The starting design is a 68-residue helical minibinder directed at molybdopterin adenylyltransferase from Brachyspira.

Target sequence: MRILVITVSDRAYKGIYQDKSGEIIIKTLEEELKDKIINKIIIPDEYDIILNTLENNKDKFDIIITTGGTGLSQRDVTPEATMEFCKKEVRGVSDYLRQESMKETIFASLSRGYAGINDNVFVVNFPGSEKAAKYCTKLIVPLLEHIIAMIKGEGH

Starting binder: QDDWDLIKSPEAVKRSVKNLLTQTTSPELREYQRKMLEVLKKRLPPEEYEEVAREYEERVRKYDEENQ

Co-folded model of the target and the binder:
């Protein structure tokens, strides 16, 4: 499967700090998946840049994972850009990630993460912290092969 | 903005250069990327800055050629 990891962060993009969240997602995917191709990019917290990035990569990947931009600030626009990009919401996945994360911290209830589909690509938003990104990666890994099969109309 | 002033440690400057030279040069990013170059001009030795700026503009040219 082909996976793109997008870090959405002004400060990571500028180089102010290291993209630990994007790095831990990749490391966790590499430990948990056998047949994968994983690419990583960093982009700033800009609605049009997020949307154009999704559009430009939709035919190159099966799974797109974002980290960052899911909080409550005015700069947090990743869910809105993802929602505009996607044709179908996969509410069950975003609810699952939030619900499981709330077992660890009640502050997970503040995440506005979205999950959806544009034709053949599945997109899911993770929170921006390294701990949350790792945890969400472990939660999503068991679902990924089935998600791809269902999008293709294979299986049940 | 004030976050631009935070690009000053050797590690932050190195990451900023790496990000500038490895991320896509699609048109929507170029205003942001040229601001990064402006800040890096203040942080890098002149010869090093000239190399980075030249490489960035070459990547912009290649993008435009591939996407016409």
């Amino acid at each position: 499967m082909r996976i793109l990891v997008i870090t959405v962060s002004d400060r990571a993009y500028k180089g102010i700090y290291q993209d630990k969240s994007g790095e831990i997602i990749i490391k966790t995917l590499e430990e948990e998946l056998k047949d994968k191709i994983i690419n990583k990019i960093i982009i700033p917290d800009e609605y049009d840049i997020i949307l154009n990035t999704l559009e430009n990569n939709k035919d190159k990947f099966d799974i797109i994972i974002t980290t960052g931009g899911t909080g409550l600030s005015q700069r947090d626009v990743t869910p809105e850009a993802t929602m505009e990009f996607c044709k179908k919401e996969v509410r069950g996945v975003s609810d699952y990630l939030r619900q499981e994360s709330m077992k660890e911290t009640i502050f997970a209830s503040l995440s506005r993460g979205y999950a959806g589909i544009n034709d053949n690509v599945f997109v899911v938003n993770f929170p921006g912290s390294e701990k949350a990104a790792k945890y969400c990666t472990k939660l999503i890994v068991p679902l990924l092969e089935h998600i791809i099969a269902m999008i293709k109309g294979e299986g049940h | 903005q004030d976050d631009w002033d935070l690009i000053k440690s050797p590690e932050a400057v190195k990451r900023s250069v790496k990000n500038l030279l490895t991320q896509t040069t699609s048109p929507e990013l170029r205003e942001y990327q040229r601001k990064m170059l402006e800040v890096l001009k203040k942080r890098l030795p002149p010869e090093e800055y000239e190399e980075v700026a030249r490489e960035y503009e070459e990547r912009v040219r290649k993008y435009d050629e591939e996407n016409q």

The binder's N-terminal loop and first helix lie along the target's stretch from Arg11 to Gln18, where a short helix runs into a loop. Its second helix covers target Tyr13 and extends over Pro44 toward Ile49 and Asn52. All structures and binding effects here are computed estimates that experiments have yet to confirm.

## Variant 1: p.Arg15Phe/p.Gln23Leu

Binder Arg15, in the first helix, hydrogen-bonds to the backbone of target Gly15 and Ile16. Binder Gln23, in the following loop, rests on target Tyr13 and bonds to the backbone of Ile42. Predicted binding by this variant trails far behind the starting design, which remains the current lead.

No reliable placement emerges. Neither new side chain can form hydrogen bonds, a plausible cause, though the two effects cannot be separated.

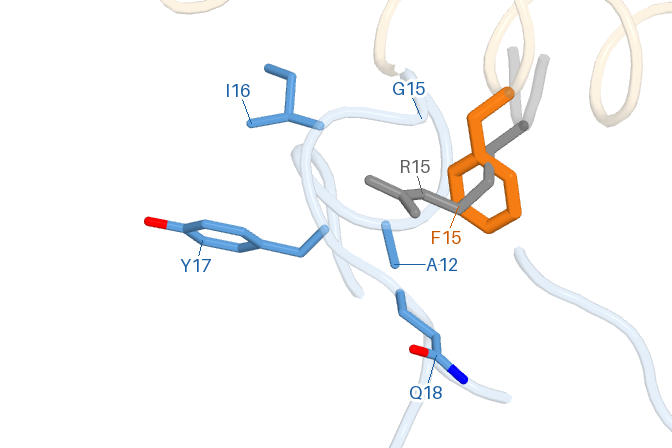
Binder p.Arg15Phe beside target Gly15, Ile16, Tyr17 and Gln18, with the old side chain gray, the new one orange and target residues blue. In every panel, a dashed line is a polar contact in that particular model; the text goes by what most predictions agree on, which may be fewer bonds.

## Variant 2: p.Ala12Ile/p.Gln23Thr

Binder Ala12, in the first helix, only grazes target Lys14 through Ile16, while Gln23 reaches target Tyr13 and Ile42. With these mutations installed, the binder is predicted to be about equivalent, and the lead stands.

Binder Ile12 meets target Ile16, and Thr23 keeps target Tyr13 but gives up the backbone bond. Binder Glu28 gains a bond to target Asn56. Gains and losses may simply cancel.

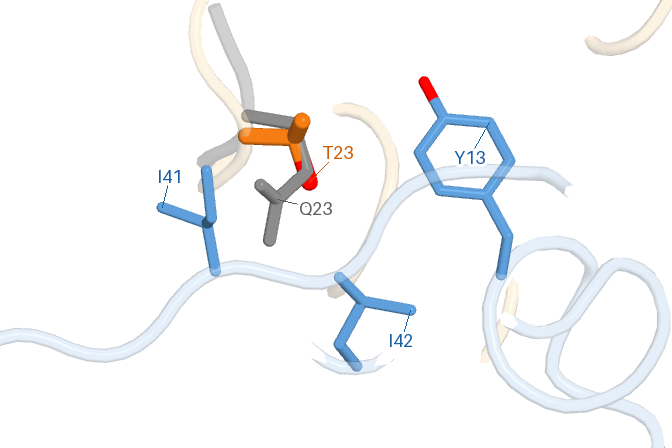
Binder p.Gln23Thr with target Tyr13, Ile41 and Ile42.

## Variant 3: p.Leu6Ser/p.Ile7Leu

In the binder's N-terminal loop, Leu6 leans on target Ile16, and Ile7 on target Lys14 and Ile16. Computed affinity is neither appreciably raised nor lowered, and neither mutation is kept.

Binder Ser6 still touches target Ile16, but Leu7 makes only glancing contact, and the bond from binder Tyr32 to target Asp10 disappears. Close hydrophobic packing by this pair seems to matter little.

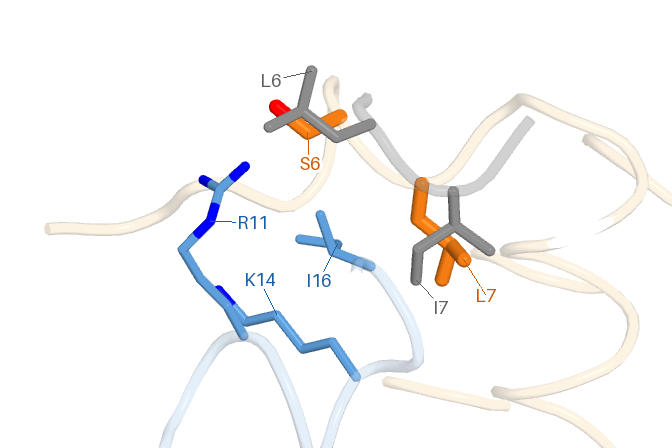
Binder p.Leu6Ser/p.Ile7Leu with target Arg11, Lys14 and Ile16.

## Variant 4: p.Ser16Ala/p.Glu28Pro

Binder Ser16, in the first helix, bonds to the backbone of target Lys14. Glu28, at the start of the second helix, lies against target Ile49 and Asn52. The prediction is an improvement, and this variant becomes the current lead.

The contacts do not explain it, since Ala16 merely brushes target Lys14 and Gly15 and Pro28 retains only Asn52. Alanine favors helix and proline suits a helix's first turn, so either might steady the binder.

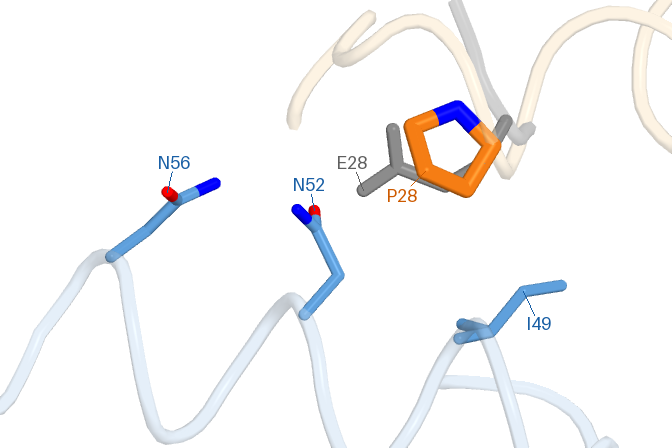
Binder p.Glu28Pro with target Ile49, Asn52 and Asn56.

## Variant 5: p.Leu6Glu/p.Leu29Tyr

Binder Leu6 touches target Ile16, and Leu29, in the second helix, sits on target Pro44 and Ile49. In the modelled complex, this variant binds less favorably than the current lead and is set aside.

Glu6 forms a salt bridge with target Arg11, and Tyr29 reaches target Ile49 and Asn52 and hydrogen-bonds to Thr53. However, binder Gln23 leaves target Ile41 and Ile42, and binder Gln33 loses its bond to target Tyr13. The larger ring may be accommodated at its neighbors' expense.

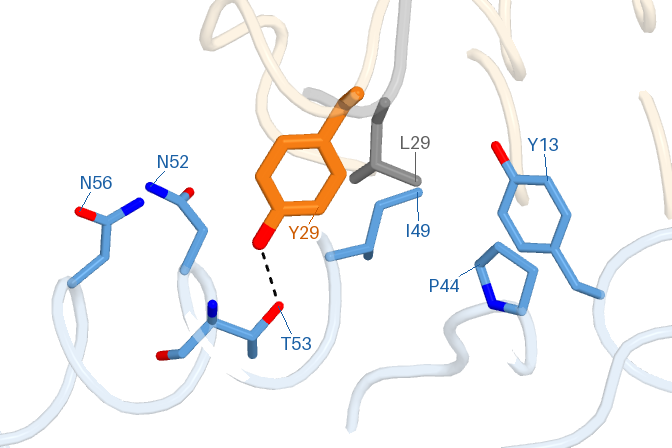
Binder p.Leu29Tyr with target Tyr13, Pro44, Ile49, Asn52 and Thr53.

## Variant 6: p.Leu6Glu/p.Arg34Lys

The mutation at binder Leu6, beside target Ile16, is now paired with one at Arg34, a second-helix residue with no lasting target contact. Predicted binding resembles that of the current lead, which stays.

Glu6 again pairs with target Arg11, binder Asp3 gains a salt bridge to target Lys14, and Lys34 stays clear. Exposed salt bridges often barely repay the cost of shedding water, which may be the case here.

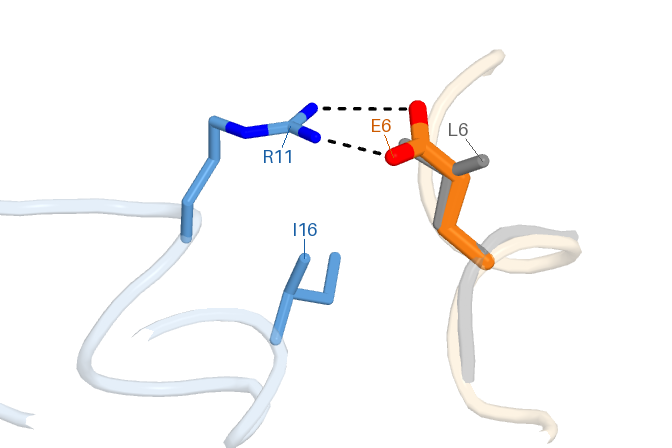
Binder p.Leu6Glu with target Arg11 and Ile16.

## Variant 7: p.Pro28Tyr/p.Gln33Leu

Binder Pro28 rests against target Asn52, and Gln33, further along the second helix, bonds to target Tyr13. With both replaced, the binder is expected to be greatly inferior, so the lead is unchanged.

The binder shifts, and neither new residue holds a contact. Binder Gln23 slips off target Tyr13, and Tyr32 loses target Asp10. Either the bulk at position 28 or the missing polar group at 33 could be responsible.

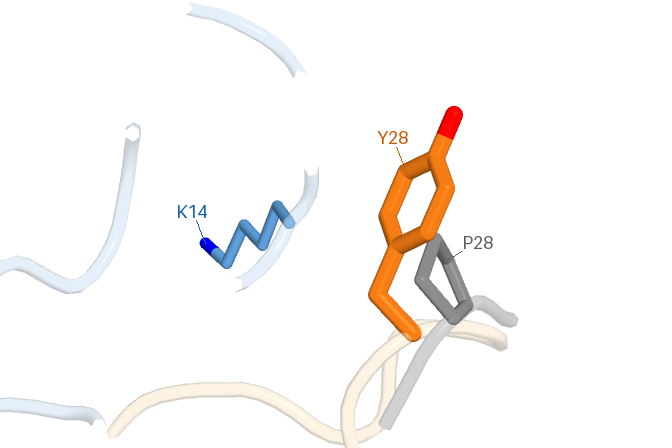
Binder p.Pro28Tyr with target Lys14, the old binder laid onto the new pose.

## Variant 8: p.Leu6Glu/p.Gln23Asn

Consider binder Leu6, on target Ile16, together with Gln23, which in the current lead spans target Tyr13, Ile41 and Ile42. Predicted affinity is lowered, and the variant is dropped.

Glu6 makes its usual salt bridge. Asn23 keeps the bond to the backbone of target Ile42 but loses the packing, and binder Gln33 releases target Tyr13. Since Glu6 looked neutral in variant 6, weaker engagement of Tyr13 is the likelier cause.

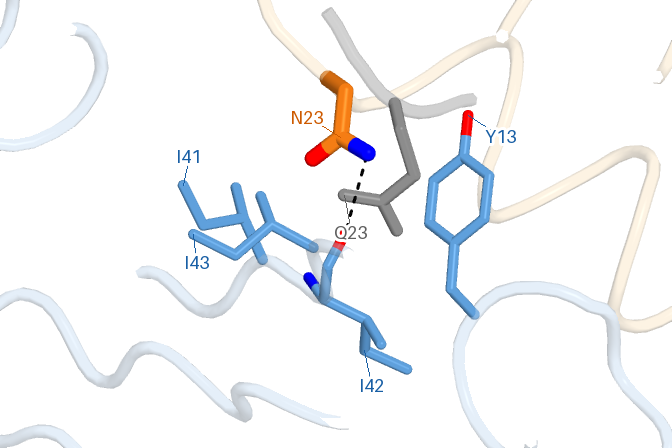
Binder p.Gln23Asn with target Tyr13, Ile41, Ile42 and Ile43.

## Variant 9: p.Asn19Phe/p.Tyr63Phe

Binder Asn19, in the first helix, bonds to the backbone of target Ala12 and Tyr13, while Tyr63, in the third, just skims target Asn56. The computed result is a large regression, and the current lead holds.

The variant has no dependable docking position. Replacing a small, backbone-bonding amide with a phenyl ring is the more obvious suspect, though it is not tested alone.

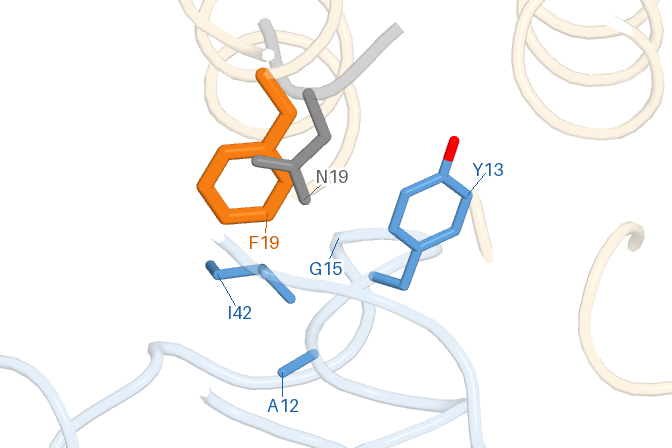
Binder p.Asn19Phe with target Ala12, Tyr13, Gly15 and Ile42.

## Variant 10: p.Leu6Glu/p.Gln23Ser

Again the starting points are binder Leu6 on target Ile16 and Gln23 across target Tyr13, Ile41 and Ile42. In the model, this variant binds more favorably and takes over as the current lead.

Ser23 both touches target Tyr13 and hydrogen-bonds to it, while Glu6 pairs with target Arg11 and binder Asp3 with target Lys14. Variants 6 and 8 also carry Glu6 without a gain, which points to the serine. A direct bond to Tyr13 appears worth more than one to the Ile42 backbone.

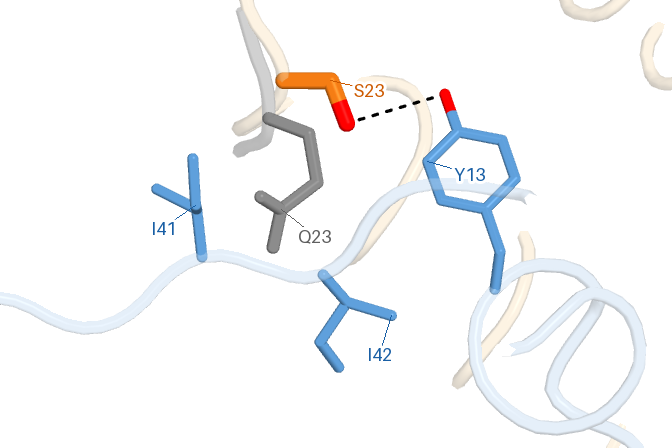
Binder p.Gln23Ser with target Tyr13, Ile41 and Ile42.

## Variant 11: p.Leu20Glu/p.Gln33Glu

Binder Leu20 lies at the fringe of target Tyr13, and Gln33 bonds to that same residue. Predicted binding falls far short of the current lead, which is retained.

No convincing complex forms. Both mutations put negative charge beside an aromatic ring, where burial would probably be costly, and losing Leu20 could also loosen the binder's fold.

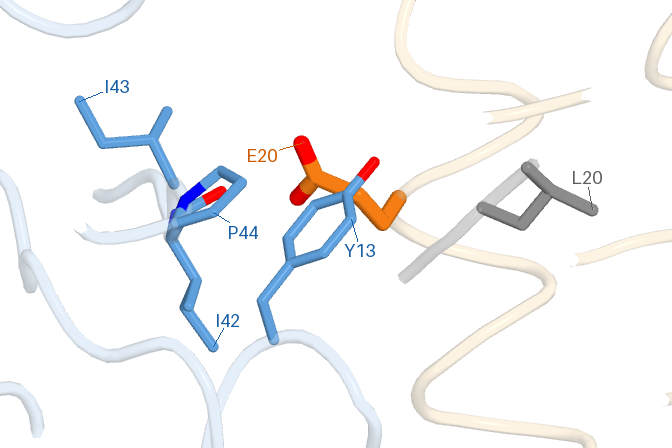
Binder p.Leu20Glu with target Tyr13, Ile42, Ile43 and Pro44, the variant laid onto the earlier design's pose.

## Variant 12: p.Gln1Asn/p.Ala16Ile

Binder Gln1 has no persistent partner, and Ala16 lightly contacts target Tyr13, Lys14 and Gly15. With these mutations in place, the binder is predicted to be much inferior, and neither is kept.

Asn1 remains free, and the new isoleucine adds little contact. Binder Tyr32 gains a bond to target Glu46, among other rearrangements, but binder Ser26 and Pro28 both lose target Asn52. A branched side chain this near the target's backbone may lever the binder out of register.

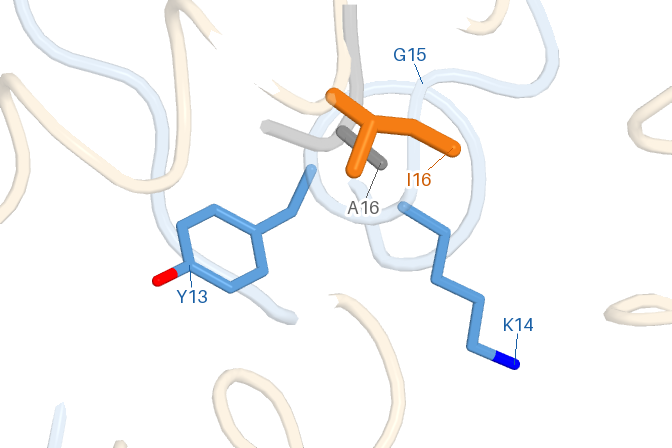
Binder p.Ala16Ile with target Tyr13, Lys14 and Gly15.

## Variant 13: p.Trp4His/p.Pro28Ser

Take binder Trp4, which lies against target Lys14, and Pro28, against target Asn52. Computed affinity is sharply lowered, leaving the current lead in place.

His4 still meets Lys14, but Ser28 scarcely reaches the target. Binder Asp3 loses its salt bridge to target Arg11, and Ser26 its bond to Asn52. Both ends of the interface loosen, perhaps through the smaller ring at one and the lost rigidity at the other.

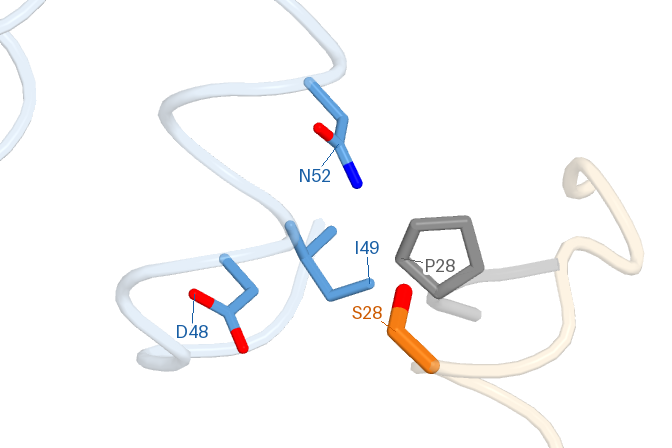
Binder p.Pro28Ser with target Asp48, Ile49 and Asn52.

## Variant 14: p.Leu29Tyr/p.Glu31Pro

Binder Leu29 sits on target Pro44 and Ile49, while Glu31, also in the second helix, makes no sustained contact. The prediction is an improvement, making this the current lead.

Tyr29 lies against target Ile43 and Ile49 and bonds to Thr53, and Pro31 stays off the target. The same tyrosine fared worse in variant 5, so context evidently matters. The smaller Ser23 may leave it room, or Pro31 may adjust the helix.

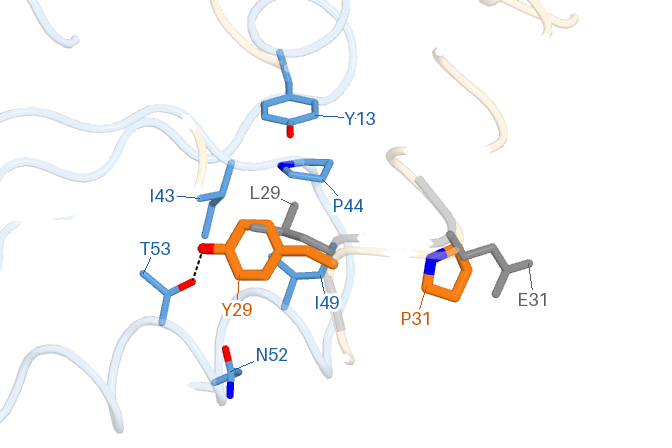
Binder p.Leu29Tyr/p.Glu31Pro with target Ile43, Pro44, Ile49 and Thr53.

## Variant 15: p.Asp3Ser/p.Ala16Glu

Binder Asp3 forms salt bridges with target Arg11 and Lys14, and Ala16 sits just off target Tyr13 through Gly15. As modelled, the variant binds far less favorably, and the lead stands.

Its position on the target is unresolved. Serine forfeits the charge pairing, and glutamate may crowd position 16 as isoleucine seemed to. Either could suffice.

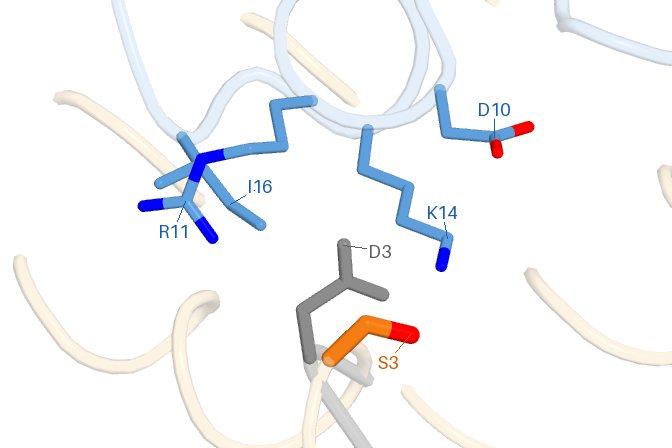
Binder p.Asp3Ser with target Asp10, Arg11, Lys14 and Ile16, the variant laid onto the earlier design's pose.

## Variant 16: p.Ser23Ala/p.Ser26Gly

In the loop between the binder's first and second helices, Ser23 bonds to target Tyr13 and Ser26 to target Asn52. Predicted binding trails that of the current lead, so both serines stay.

Ala23 still touches Tyr13, but both hydrogen bonds are gone. Binder Pro28 leaves target Asp48, and Tyr29 moves from target Ile43 toward Asn52. The hydroxyls probably help hold this segment in place, though their shares are unknown.

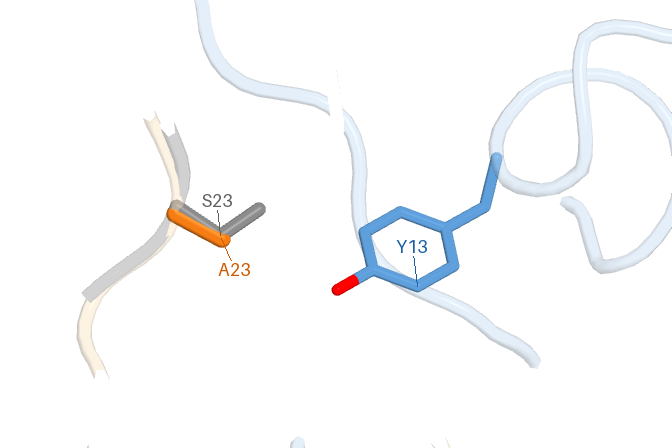
Binder p.Ser23Ala with target Tyr13.

## What this target asks of a binder

The best design is variant 14, which carries p.Leu6Glu/p.Ser16Ala/p.Gln23Ser/p.Glu28Pro/p.Leu29Tyr/p.Glu31Pro. It is predicted to bind far better than the starting design, with a confidently modelled interface.

Final binder: QDDWDEIKSPEAVKRAVKNLLTSTTSPPYRPYQRKMLEVLKKRLPPEEYEEVAREYEERVRKYDEENQ

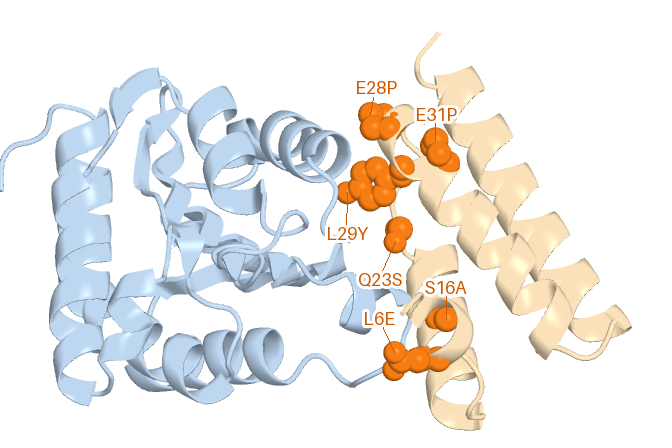
The whole final complex, with the target pale blue, the binder pale orange and the side chains that differ from the start as orange spheres.

The predictions favor a binder that surrounds target Tyr13, with hydrogen bonds from a small hydroxyl at binder position 23 and a neutral amide at 33, and packing from Tyr32 and Met36. Binder Arg15 and Asn19 supply bonds to the target's exposed backbone, and position 16 between them does best small. Near target Arg11 and Lys14, the favored designs keep acidic Asp3 and aromatic Trp4, while positions 6 and 7 are more forgiving. At the other end, they place Ser26 and a compact, rigid Pro28 against target Asn52, with Tyr29 reaching Ile49 and Thr53 when accompanied by Ser23 and Pro31.

Because the mutations come in pairs, individual assignments remain inferences. With that caution, the predictions argue against trading the polar groups at binder positions 15, 19 and 33 for hydrophobic ones, enlarging position 16, putting a bulky ring at 28, or bringing negative charge up against target Tyr13.